# Fitting a nanobody to a RelE/StbE family toxin

A lysine projecting from a helix was the most distinctive residue of this site, a positive charge ringed by the binder's aspartates. It belonged to the target, an addiction module toxin of the RelE/StbE family from the Microgenomates group. Every structure and binding effect described here came from computation rather than measurement.

Target sequence: MSQSYQVEYLPLTEKFFKKHPANLCSQILEKVDLVARDPFAPNSNLTQLKDPISGFRLRIGDFRIIYVLDKENRRLVVVKIDHRSSVYKP

Starting nanobody: EVQLVESGGGLVQAGGSLRLSCAASGSIGSIEIAGWYRQAPGKQRVVVASIDDDGDTGYSNSVKGRFTISRDNAKNTVYLQMNSLKPEDTAVYYCWLYTSDERFYWGQGTQVTVSS

Predicted complex (target, then binder):
């Protein structure tokens, strides 16, 4: 049974992909594509965000991916890609 | 309940300009990213502009150079300046926000109609 969603990246996310090495960008693209194949499957790296909208946060290593599901059109829209800030703590 | 209120839509002749506004009716977290999408009759939604908390912007190719998104953090308000309007820009325009408290907000839409 296919639950595949089509992935769309907002234009602003292009700045992230232009700033980072190709192998990292490929890993992010691949992991987002995997989520899009079945966005409702259990995934310990996913957190559903608070109401009112089906927003999600996906953890990929040192990064988080904020996306929204457009269920009517079967689209997964990536809204923001953040580097998780690392603060050295003693 | 917090609501997003869009305003500034209307009827304008081709080549004209409109400024859309989107404001929250109550308290929200800091805006981390905001944007506008539009939907014309019989067509799917298209994101036309976005702006992040660094002030960086992104536009679709169909509006780049004609539309400008901006924000006023003190008022938690997002704007879309639309210049050189074309009949193809006719659509309902919706704003949306993603805030620091990890919430999305969506507007109810404002009609923009561009006559030739």
């Amino acid at each position: 049974m296919s639950q595949s969603y089509q992935v769309e990246y907002l234009p602003l996310t292009e700045k992230f992909f232009k700033k980072h090495p190709a192998n990292l960008c490929s890993q992010i693209l691949e992991k987002v594509d995997l989520v899009a194949r079945d966005p409702f499957a259990p995934n310990s790296n996913l957190t559903q965000l608070k109401d009112p909208i089906s927003g999600f946060r996906l953890r990929i290593g040192d990064f988080r991916i904020i996306y929204v599901l457009d269920k009517e059109n079967r689209r997964l829209v990536v809204v923001k890609i953040d580097h998780r800030s690392s603060v050295y703590k003693p | 309940e917090v609501q997003l209120v869009e305003s500034g839509g209307g009827l304008v002749q081709a080549g004209g300009s409109l400024r859309l506004s989107c404001a929250a009716s109550g308290s929200i977290g800091s805006i981390e990213i905001a944007g506008w999408y539009r939907q014309a009759p019989g067509k799917q939604r298209v994101v036309v502009a976005s702006i992040d908390d660094d002030g960086d912007t992104g536009y679709s190719n169909s509006v780049k150079g004609r539309f400008t998104i901006s924000r006023d953090n003190a008022k938690n308000t997002v704007y879309l300046q639309m210049n050189s309007l074309k009949p193809e820009d006719t659509a309902v325009y919706y704003c949306w926000l993603y805030t620091s408290d990890e919430r999305f907000y969506w507007g109810q839409g404002t009609q923009v109609t561009v006559s030739s």

Numbering ran sequentially along each chain, without an antibody scheme. The lysine, target Lys15, formed salt bridges with Asp52, Asp54 and Asp56 in the nanobody's CDR2 loop. In CDR3, binder Trp96, Tyr98 and Phe104 lay against largely hydrophobic target surface, while binder Glu102 paired with target Arg57 and Arg64. Each mutant was made from, and compared with, the parent sequence, meaning the best design up to that point.

## 1. Binder position 52

The first mutation was aspartate 52 to lysine. The aspartate had rested against target Leu12 and paired with target Lys15. Under this mutation, predicted affinity fell sharply, and the parent sequence stayed. No reliable binding arrangement emerged, probably because a positive charge now faced another positive charge.

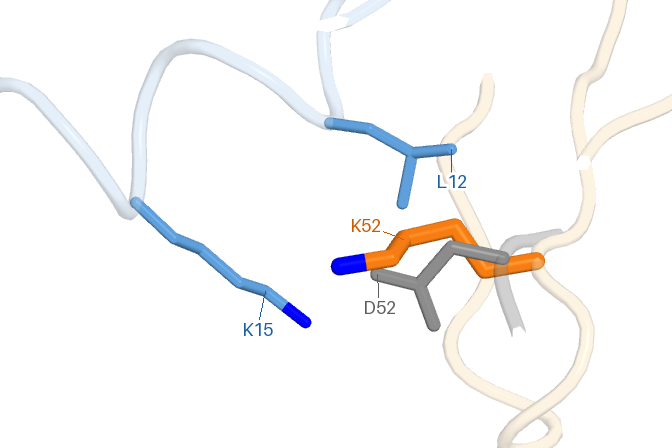
Aspartate 52 to lysine near target Leu12 and Lys15, with the old side chain gray, the new one orange and target residues blue. Only one of the repeated predictions is pictured each time, with dashes for its possible hydrogen bonds; the description keeps to bonds found in a majority of the models.

## 2. Binder positions 50 and 104

Serine 50 to tyrosine was combined with phenylalanine 104 to leucine. The serine had grazed target Leu12, while the phenylalanine had nestled among target Leu49, Ile53, Gly55, Ile66, Val68 and Val79. Relative to the parent sequence, the modelled association weakened greatly, and the pair was dropped. The mutant could not be placed with confidence. Crowding at 50 or an underfilled pocket at 104 could have been responsible.

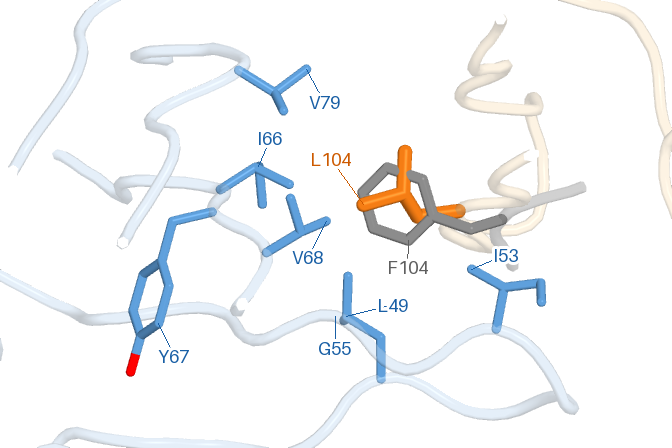
Phenylalanine 104 to leucine among target Leu49, Ile66, Val68 and Val79.

## 3. Binder positions 32 and 105

This mutant carried glutamate 32 to tryptophan and tyrosine 105 to serine. The glutamate, in CDR1, had paired with target Arg64 while lying near the like-charged target Asp82; the tyrosine had brushed target Ile53. Predicted binding after these mutations was reduced, and neither was kept. The binder's placement was uncertain. Losing the salt bridge was a plausible cause, though not an isolated one.

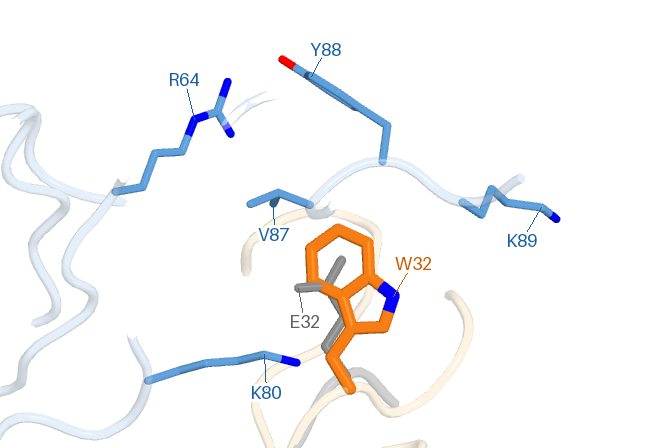
Glutamate 32 to tryptophan beside target Arg64 and Lys80.

## 4. Binder positions 32 and 33

Glutamate 32 to tryptophan, again replacing a partner of target Arg64, came with isoleucine 33 to tyrosine. The isoleucine had only skimmed target Leu12 and Val79. Here the mutations lowered computed binding severely and were discarded. No dependable complex was found, perhaps because adjacent aromatic rings were too bulky for CDR1.

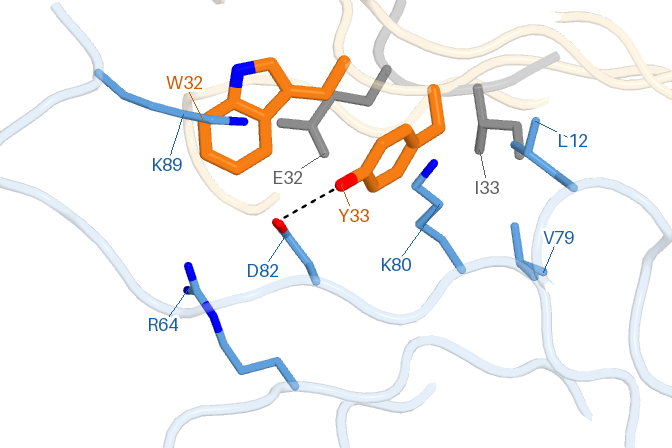
Isoleucine 33 to tyrosine and glutamate 32 to tryptophan near target Leu12, Arg64 and Val79.

## 5. Binder positions 56 and 102

Aspartate 56 to glutamate accompanied glutamate 102 to aspartate. The old residues had paired with target Lys15 and with target Arg57 and Arg64, respectively. Incorporating both was predicted to reduce affinity, so the parent sequence stood.

Binder Glu56 only grazed target Leu12 and Lys15, and binder Asp54 lost its bridge to that lysine. Binder Asp102 kept target Arg57 and met Leu49, but let go of Arg64. Binder Ile33 gained contact with target Leu12. Since the charges were conserved, side-chain reach probably mattered.

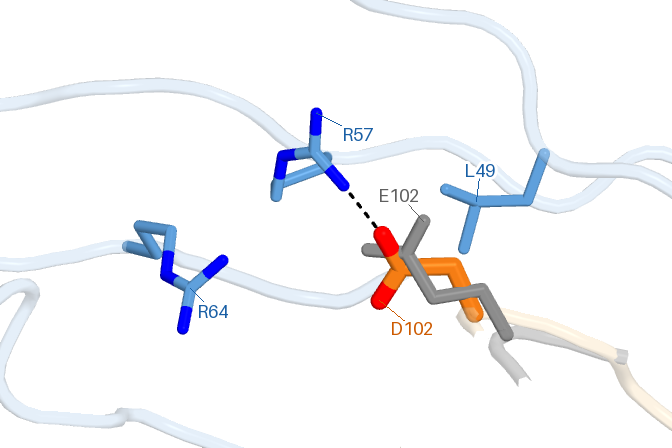
Glutamate 102 to aspartate near target Leu49, Arg57 and Arg64.

## 6. Binder position 59

Tyrosine 59 to threonine replaced a CDR2 ring that had lightly touched target Pro11. The prediction showed essentially no change from the parent sequence, which was retained. The threonine made no lasting target contact, suggesting that the ring had contributed little.

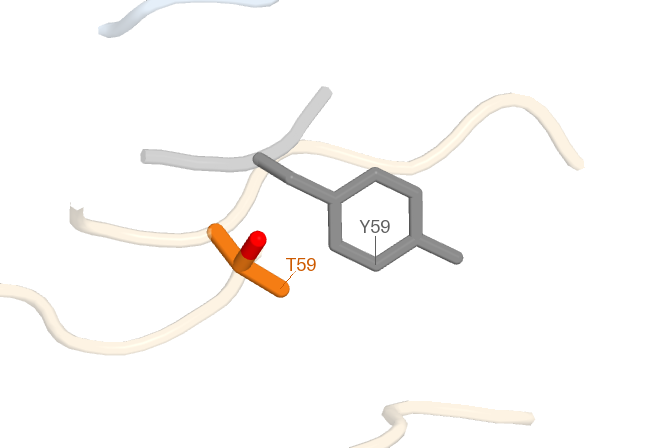
Tyrosine 59 to threonine, with no target residue close enough to draw.

## 7. Binder positions 50 and 52

Serine 50 to isoleucine was paired with aspartate 52 to proline. The serine had brushed target Leu12, and the aspartate had contacted both Leu12 and Lys15. Under these mutations, expected affinity dropped steeply, and both were set aside. No credible binding position remained. Proline removed a charge and a backbone hydrogen-bond donor, which may have disrupted CDR2, although isoleucine could also have contributed.

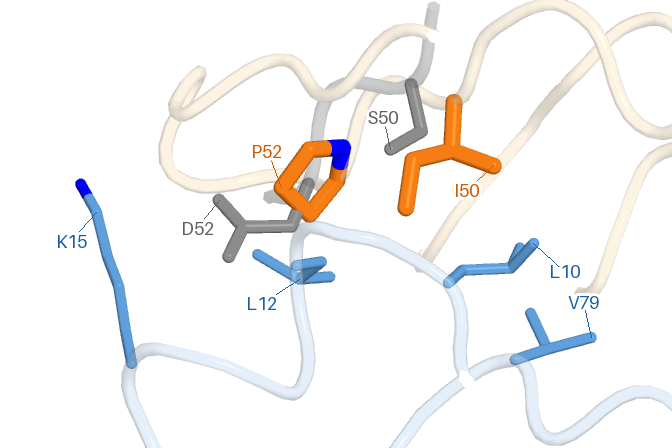
Serine 50 to isoleucine and aspartate 52 to proline near target Leu10, Leu12 and Lys15.

## 8. Binder position 104

Phenylalanine 104 to tyrosine added a hydroxyl to the ring surrounded by target Leu49, Ile66, Val68 and Val79. Relative to the parent sequence, the predicted association was far weaker, and the phenylalanine stayed. The complex could not be modelled reliably. The pocket probably offered neither room nor a hydrogen-bond partner for the hydroxyl.

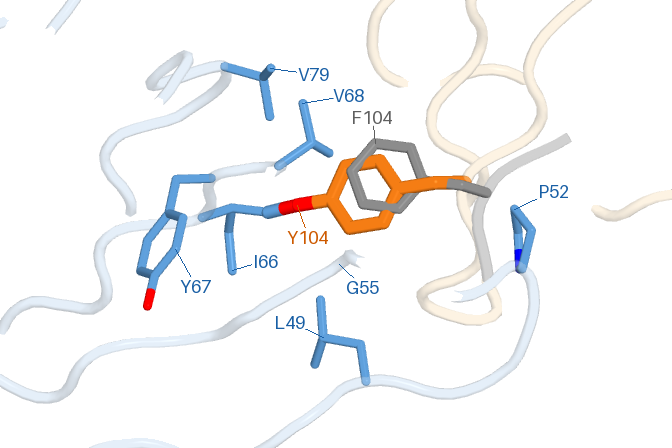
Phenylalanine 104 to tyrosine among target Leu49, Gly55, Ile66, Val68 and Val79.

## 9. Binder positions 58 and 105

Glycine 58 to leucine came with tyrosine 105 to methionine. The glycine had skimmed target Pro11 and Leu12, and the tyrosine target Ile53. Computed binding afterwards was much reduced, and the mutant was abandoned. Its placement was unresolved. Those faint contacts explained little, though leucine may have crowded the target helix.

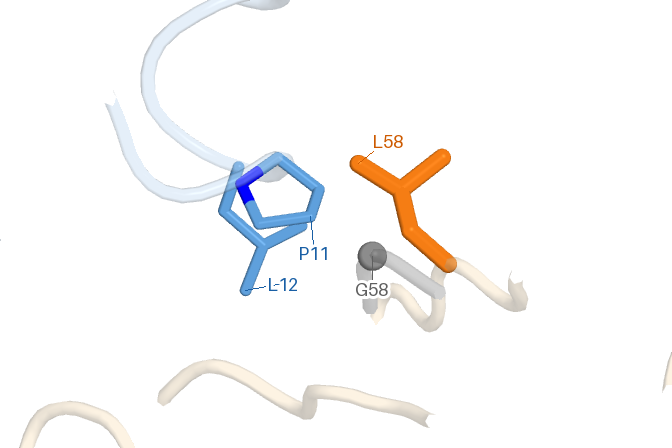
Glycine 58 to leucine beside target Pro11 and Leu12.

## 10. Binder positions 56 and 59

Aspartate 56 to tyrosine was combined with tyrosine 59 to aspartate. The former residue had paired with target Lys15, and the latter had grazed target Pro11. Here the mutations raised predicted binding, and both entered the parent sequence.

Binder Tyr56 lay against target Leu12 and Lys15, binder Ile33 also settled against Leu12, and binder Asp59 remained marginal. An aromatic ring can cover a leucine and a lysine's hydrocarbon stem together, which may have outweighed the lost salt bridge. The mutations' separate shares remained unknown.

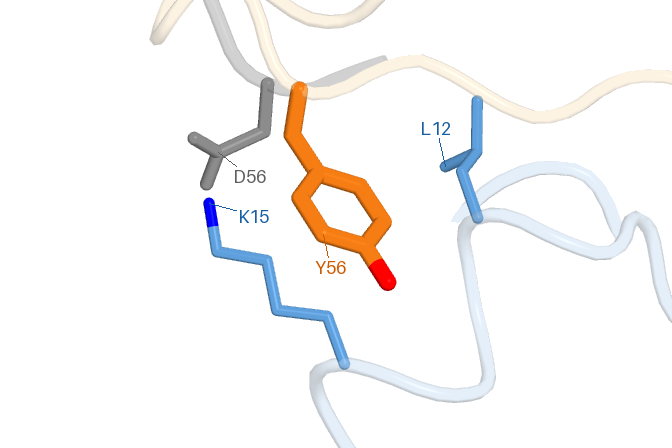
Aspartate 56 to tyrosine beside target Leu12 and Lys15.

## 11. Binder position 52

Aspartate 52 to glutamate lengthened a partner of target Lys15. Incorporating it was expected to reduce affinity, and it was not kept. Binder Glu52 preserved the bridge and touched target Leu12, but binder Ile33 lost Leu12 and binder Trp106 lost target Val68. The extra methylene may have nudged the binder out of position.

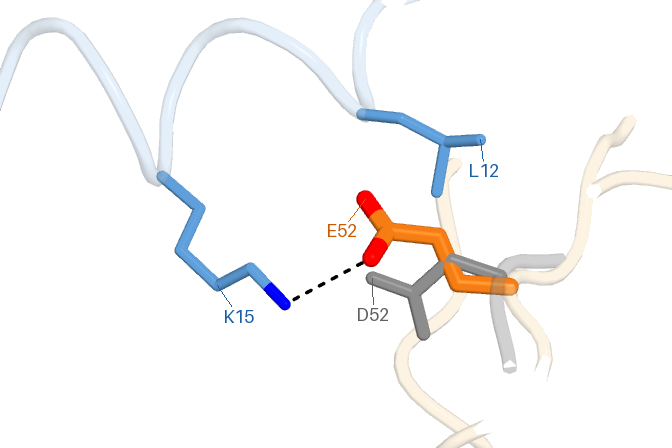
Aspartate 52 to glutamate beside target Leu12 and Lys15.

## 12. Binder positions 33 and 56

Isoleucine 33 to glycine accompanied tyrosine 56 to glutamate. Both old residues had leaned on target Leu12, with the isoleucine also reaching target Lys80 and the tyrosine target Lys15. The prediction was a large regression from the parent sequence, which stayed. No trustworthy arrangement emerged, plausibly because both mutations stripped away nonpolar surface.

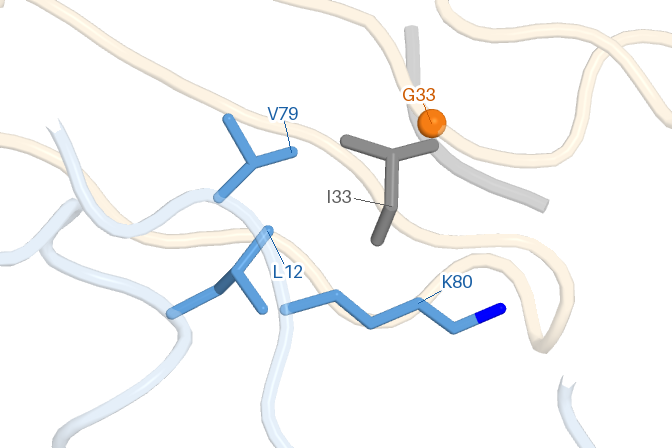
Isoleucine 33 to glycine near target Leu12, Val79 and Lys80.

## 13. Binder position 104

Phenylalanine 104 to leucine was now made alone. The phenylalanine had contacted target Leu49, Pro52, Gly55, Ile66, Val68 and Val79, with a backbone hydrogen bond to target Asp51. Under this mutation, modelled affinity plunged, and the parent sequence stood. Leucine retained only target Val68. Together with the tyrosine mutant, this suggested a pocket demanding both the shape and the nonpolar character of a phenyl ring.

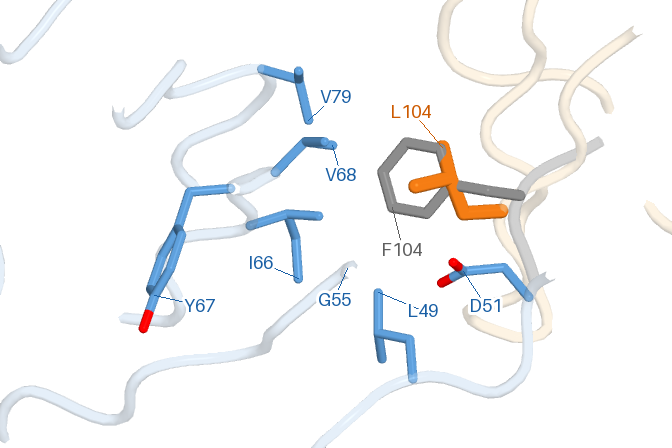
Phenylalanine 104 to leucine near target Leu49, Asp51, Ile66, Val68 and Val79.

## 14. Binder positions 33 and 53

Isoleucine 33 to valine came with aspartate 53 to glutamate. The isoleucine had rested on target Leu12 and Lys80, while the aspartate had no persistent target contact. Relative to the parent sequence, the predicted association strengthened, and both mutations were carried forward.

Binder Val33 gave up target Leu12 but kept Lys80. Binder Glu53 formed a salt bridge with that lysine, and binder Glu32 moved against it too. The glutamate's longer reach was a likely contributor, although neither mutation was tested alone.

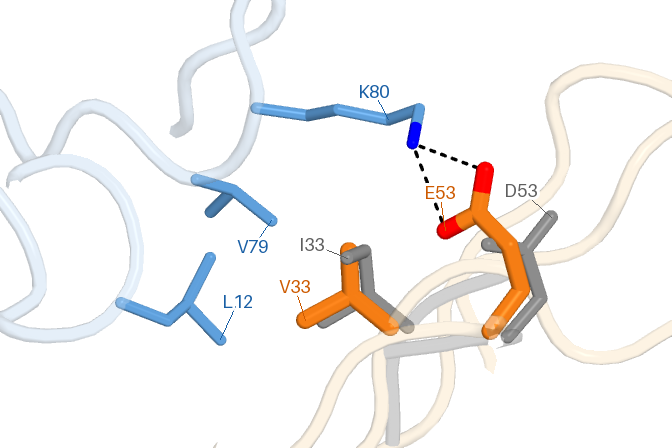
Isoleucine 33 to valine and aspartate 53 to glutamate near target Leu12, Val79 and Lys80.

## 15. Binder positions 56 and 103

Tyrosine 56 to arginine was paired with arginine 103 to tyrosine. The old tyrosine had covered target Leu12 and Lys15, and the old arginine had brushed target Asp51. Expected binding after the exchange was greatly reduced, and it was discarded.

Binder Arg56 sat near target Lys15 and Lys19, while binder Tyr103 met target Lys50. Binder Asp54 lost its bridge to target Lys15, and binder Tyr98 lost target Lys80. Repulsion at the helix seemed the likeliest cause.

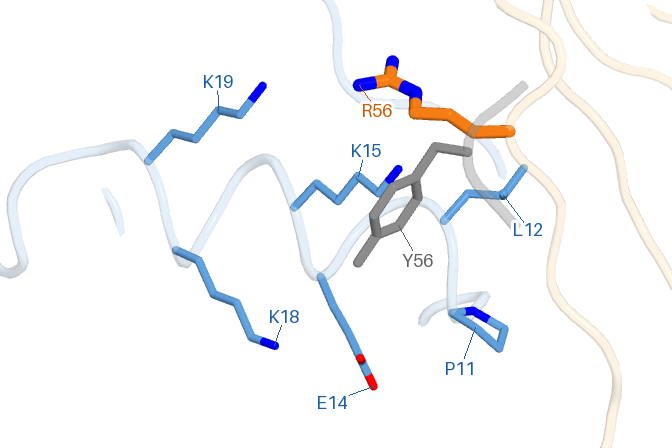
Tyrosine 56 to arginine near target Leu12, Lys15 and Lys19.

## 16. Binder positions 98 and 104

Tyrosine 98 to valine accompanied phenylalanine 104 to isoleucine. The tyrosine had lain against target Ile66 and Lys80, and the phenylalanine had filled the neighboring pocket. Here the mutations lowered predicted binding drastically, and neither survived. Binder Val98 merely grazed target Lys80, and binder Ile104 kept only target Leu49. Smaller, branched side chains apparently could not span the surface the rings had covered.

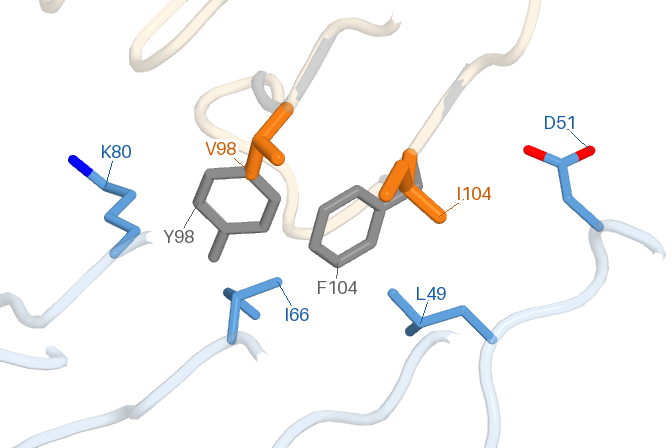
Phenylalanine 104 to isoleucine and tyrosine 98 to valine near target Leu49, Ile66 and Lys80, with the old binder overlaid on the new pose.

## 17. Binder positions 54 and 103

Aspartate 54 to proline came with arginine 103 to tryptophan. The aspartate had paired with target Lys15, and the arginine had skimmed target Asp51. Incorporating both was computed to reduce affinity greatly, so the parent sequence remained.

Binder Trp103 spread over target Lys50, Asp51 and Pro52, binder Asp52 touched target Leu12, and binder Gln44 replaced Arg45 in hydrogen bonding to target Arg75. However, binder Pro54 only brushed target Lys15, binder Glu53 lost its bridge to target Lys80, and binder Glu102 lost packing against target Arg57. The new contacts apparently could not offset these losses.

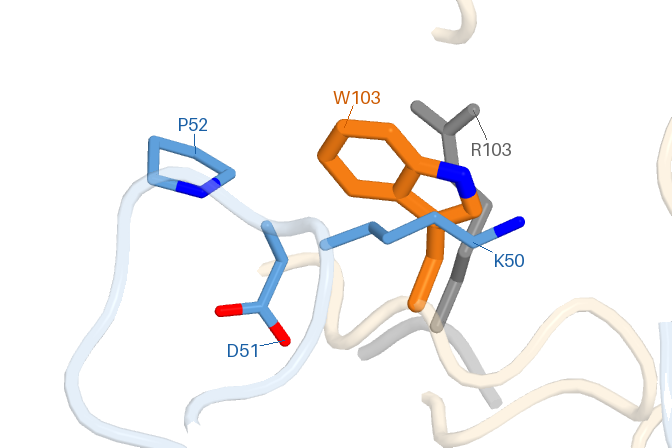
Arginine 103 to tryptophan beside target Lys50, Asp51 and Pro52.

## 18. Binder positions 59 and 98

Aspartate 59 to histidine was combined with tyrosine 98 to aspartate. The aspartate had grazed target Pro11, and the tyrosine had rested on target Ile66 and Lys80. The prediction was a major regression, and the mutant was dropped. It had no dependable placement. Position 59 had been peripheral, so a small, charged residue facing target Ile66 was the stronger suspect.

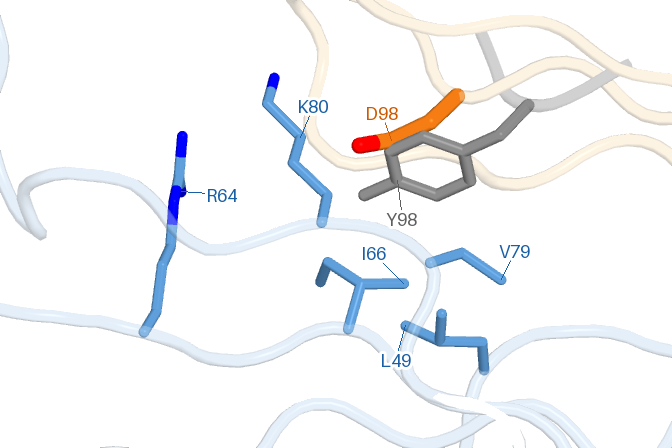
Tyrosine 98 to aspartate near target Arg64, Ile66 and Lys80.

## 19. Binder position 98

Tyrosine 98 to phenylalanine removed the hydroxyl from the ring lying against target Ile66 and Lys80. Under this mutation, predicted affinity went up, and the mutant became the parent sequence. The ring kept the same partners, so contacts alone did not explain the gain. Burying it may have cost less without a polar group.

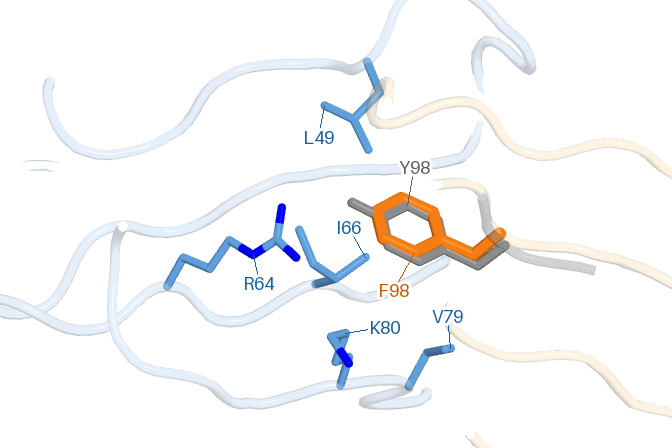
Tyrosine 98 to phenylalanine near target Arg64, Ile66 and Lys80.

## The resulting design

Mutant 19 was the best overall, differing from the start by Val33, Glu53, Tyr56, Asp59 and Phe98. Its predicted binding was far better than the starting nanobody's, although the interface was modelled with only moderate confidence.

Final nanobody: EVQLVESGGGLVQAGGSLRLSCAASGSIGSIEVAGWYRQAPGKQRVVVASIDEDGYTGDSNSVKGRFTISRDNAKNTVYLQMNSLKPEDTAVYYCWLFTSDERFYWGQGTQVTVSS

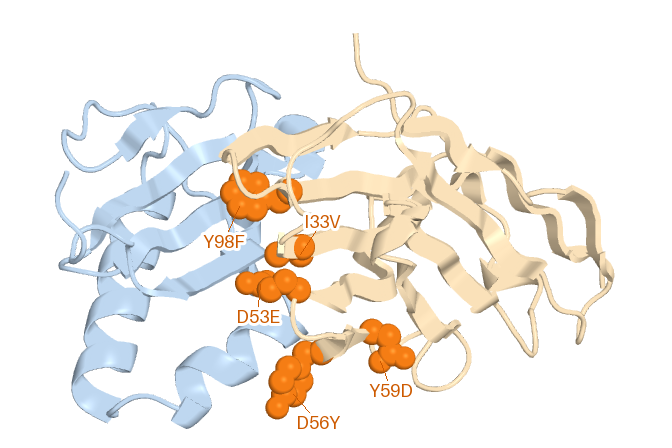
The whole final complex, with the target pale blue, the binder pale orange and side chains that differ from the start as orange spheres.

## What the target wanted from a binder

The predictions favored a hydrophobic center, with binder Phe104 in the pocket formed by target Leu49, Gly55, Ile66, Val68 and Val79, and binder Phe98 over target Ile66 and Lys80. Binder Trp96, Val47 and Trp106 extended this surface but were never varied.

Around that center, they favored acids of suitable length: binder Asp52 and Asp54 for target Lys15, Glu53 for target Lys80, Glu32 for target Arg64 and Lys80, and Glu102 for target Arg57 and Arg64. The best design also placed a tyrosine at binder position 56, over target Leu12 and Lys15, and a compact hydrophobic residue at 33. Apart from Asp52, these preferences rested on paired mutations.

The predictions disfavored positive charges facing target Lys15, and either a hydroxyl or a smaller aliphatic side chain at binder position 104. Less certainly, they argued against prolines at binder positions 52 and 54, added bulk at 32, 33, 50 and 58, and losing the ring at 98.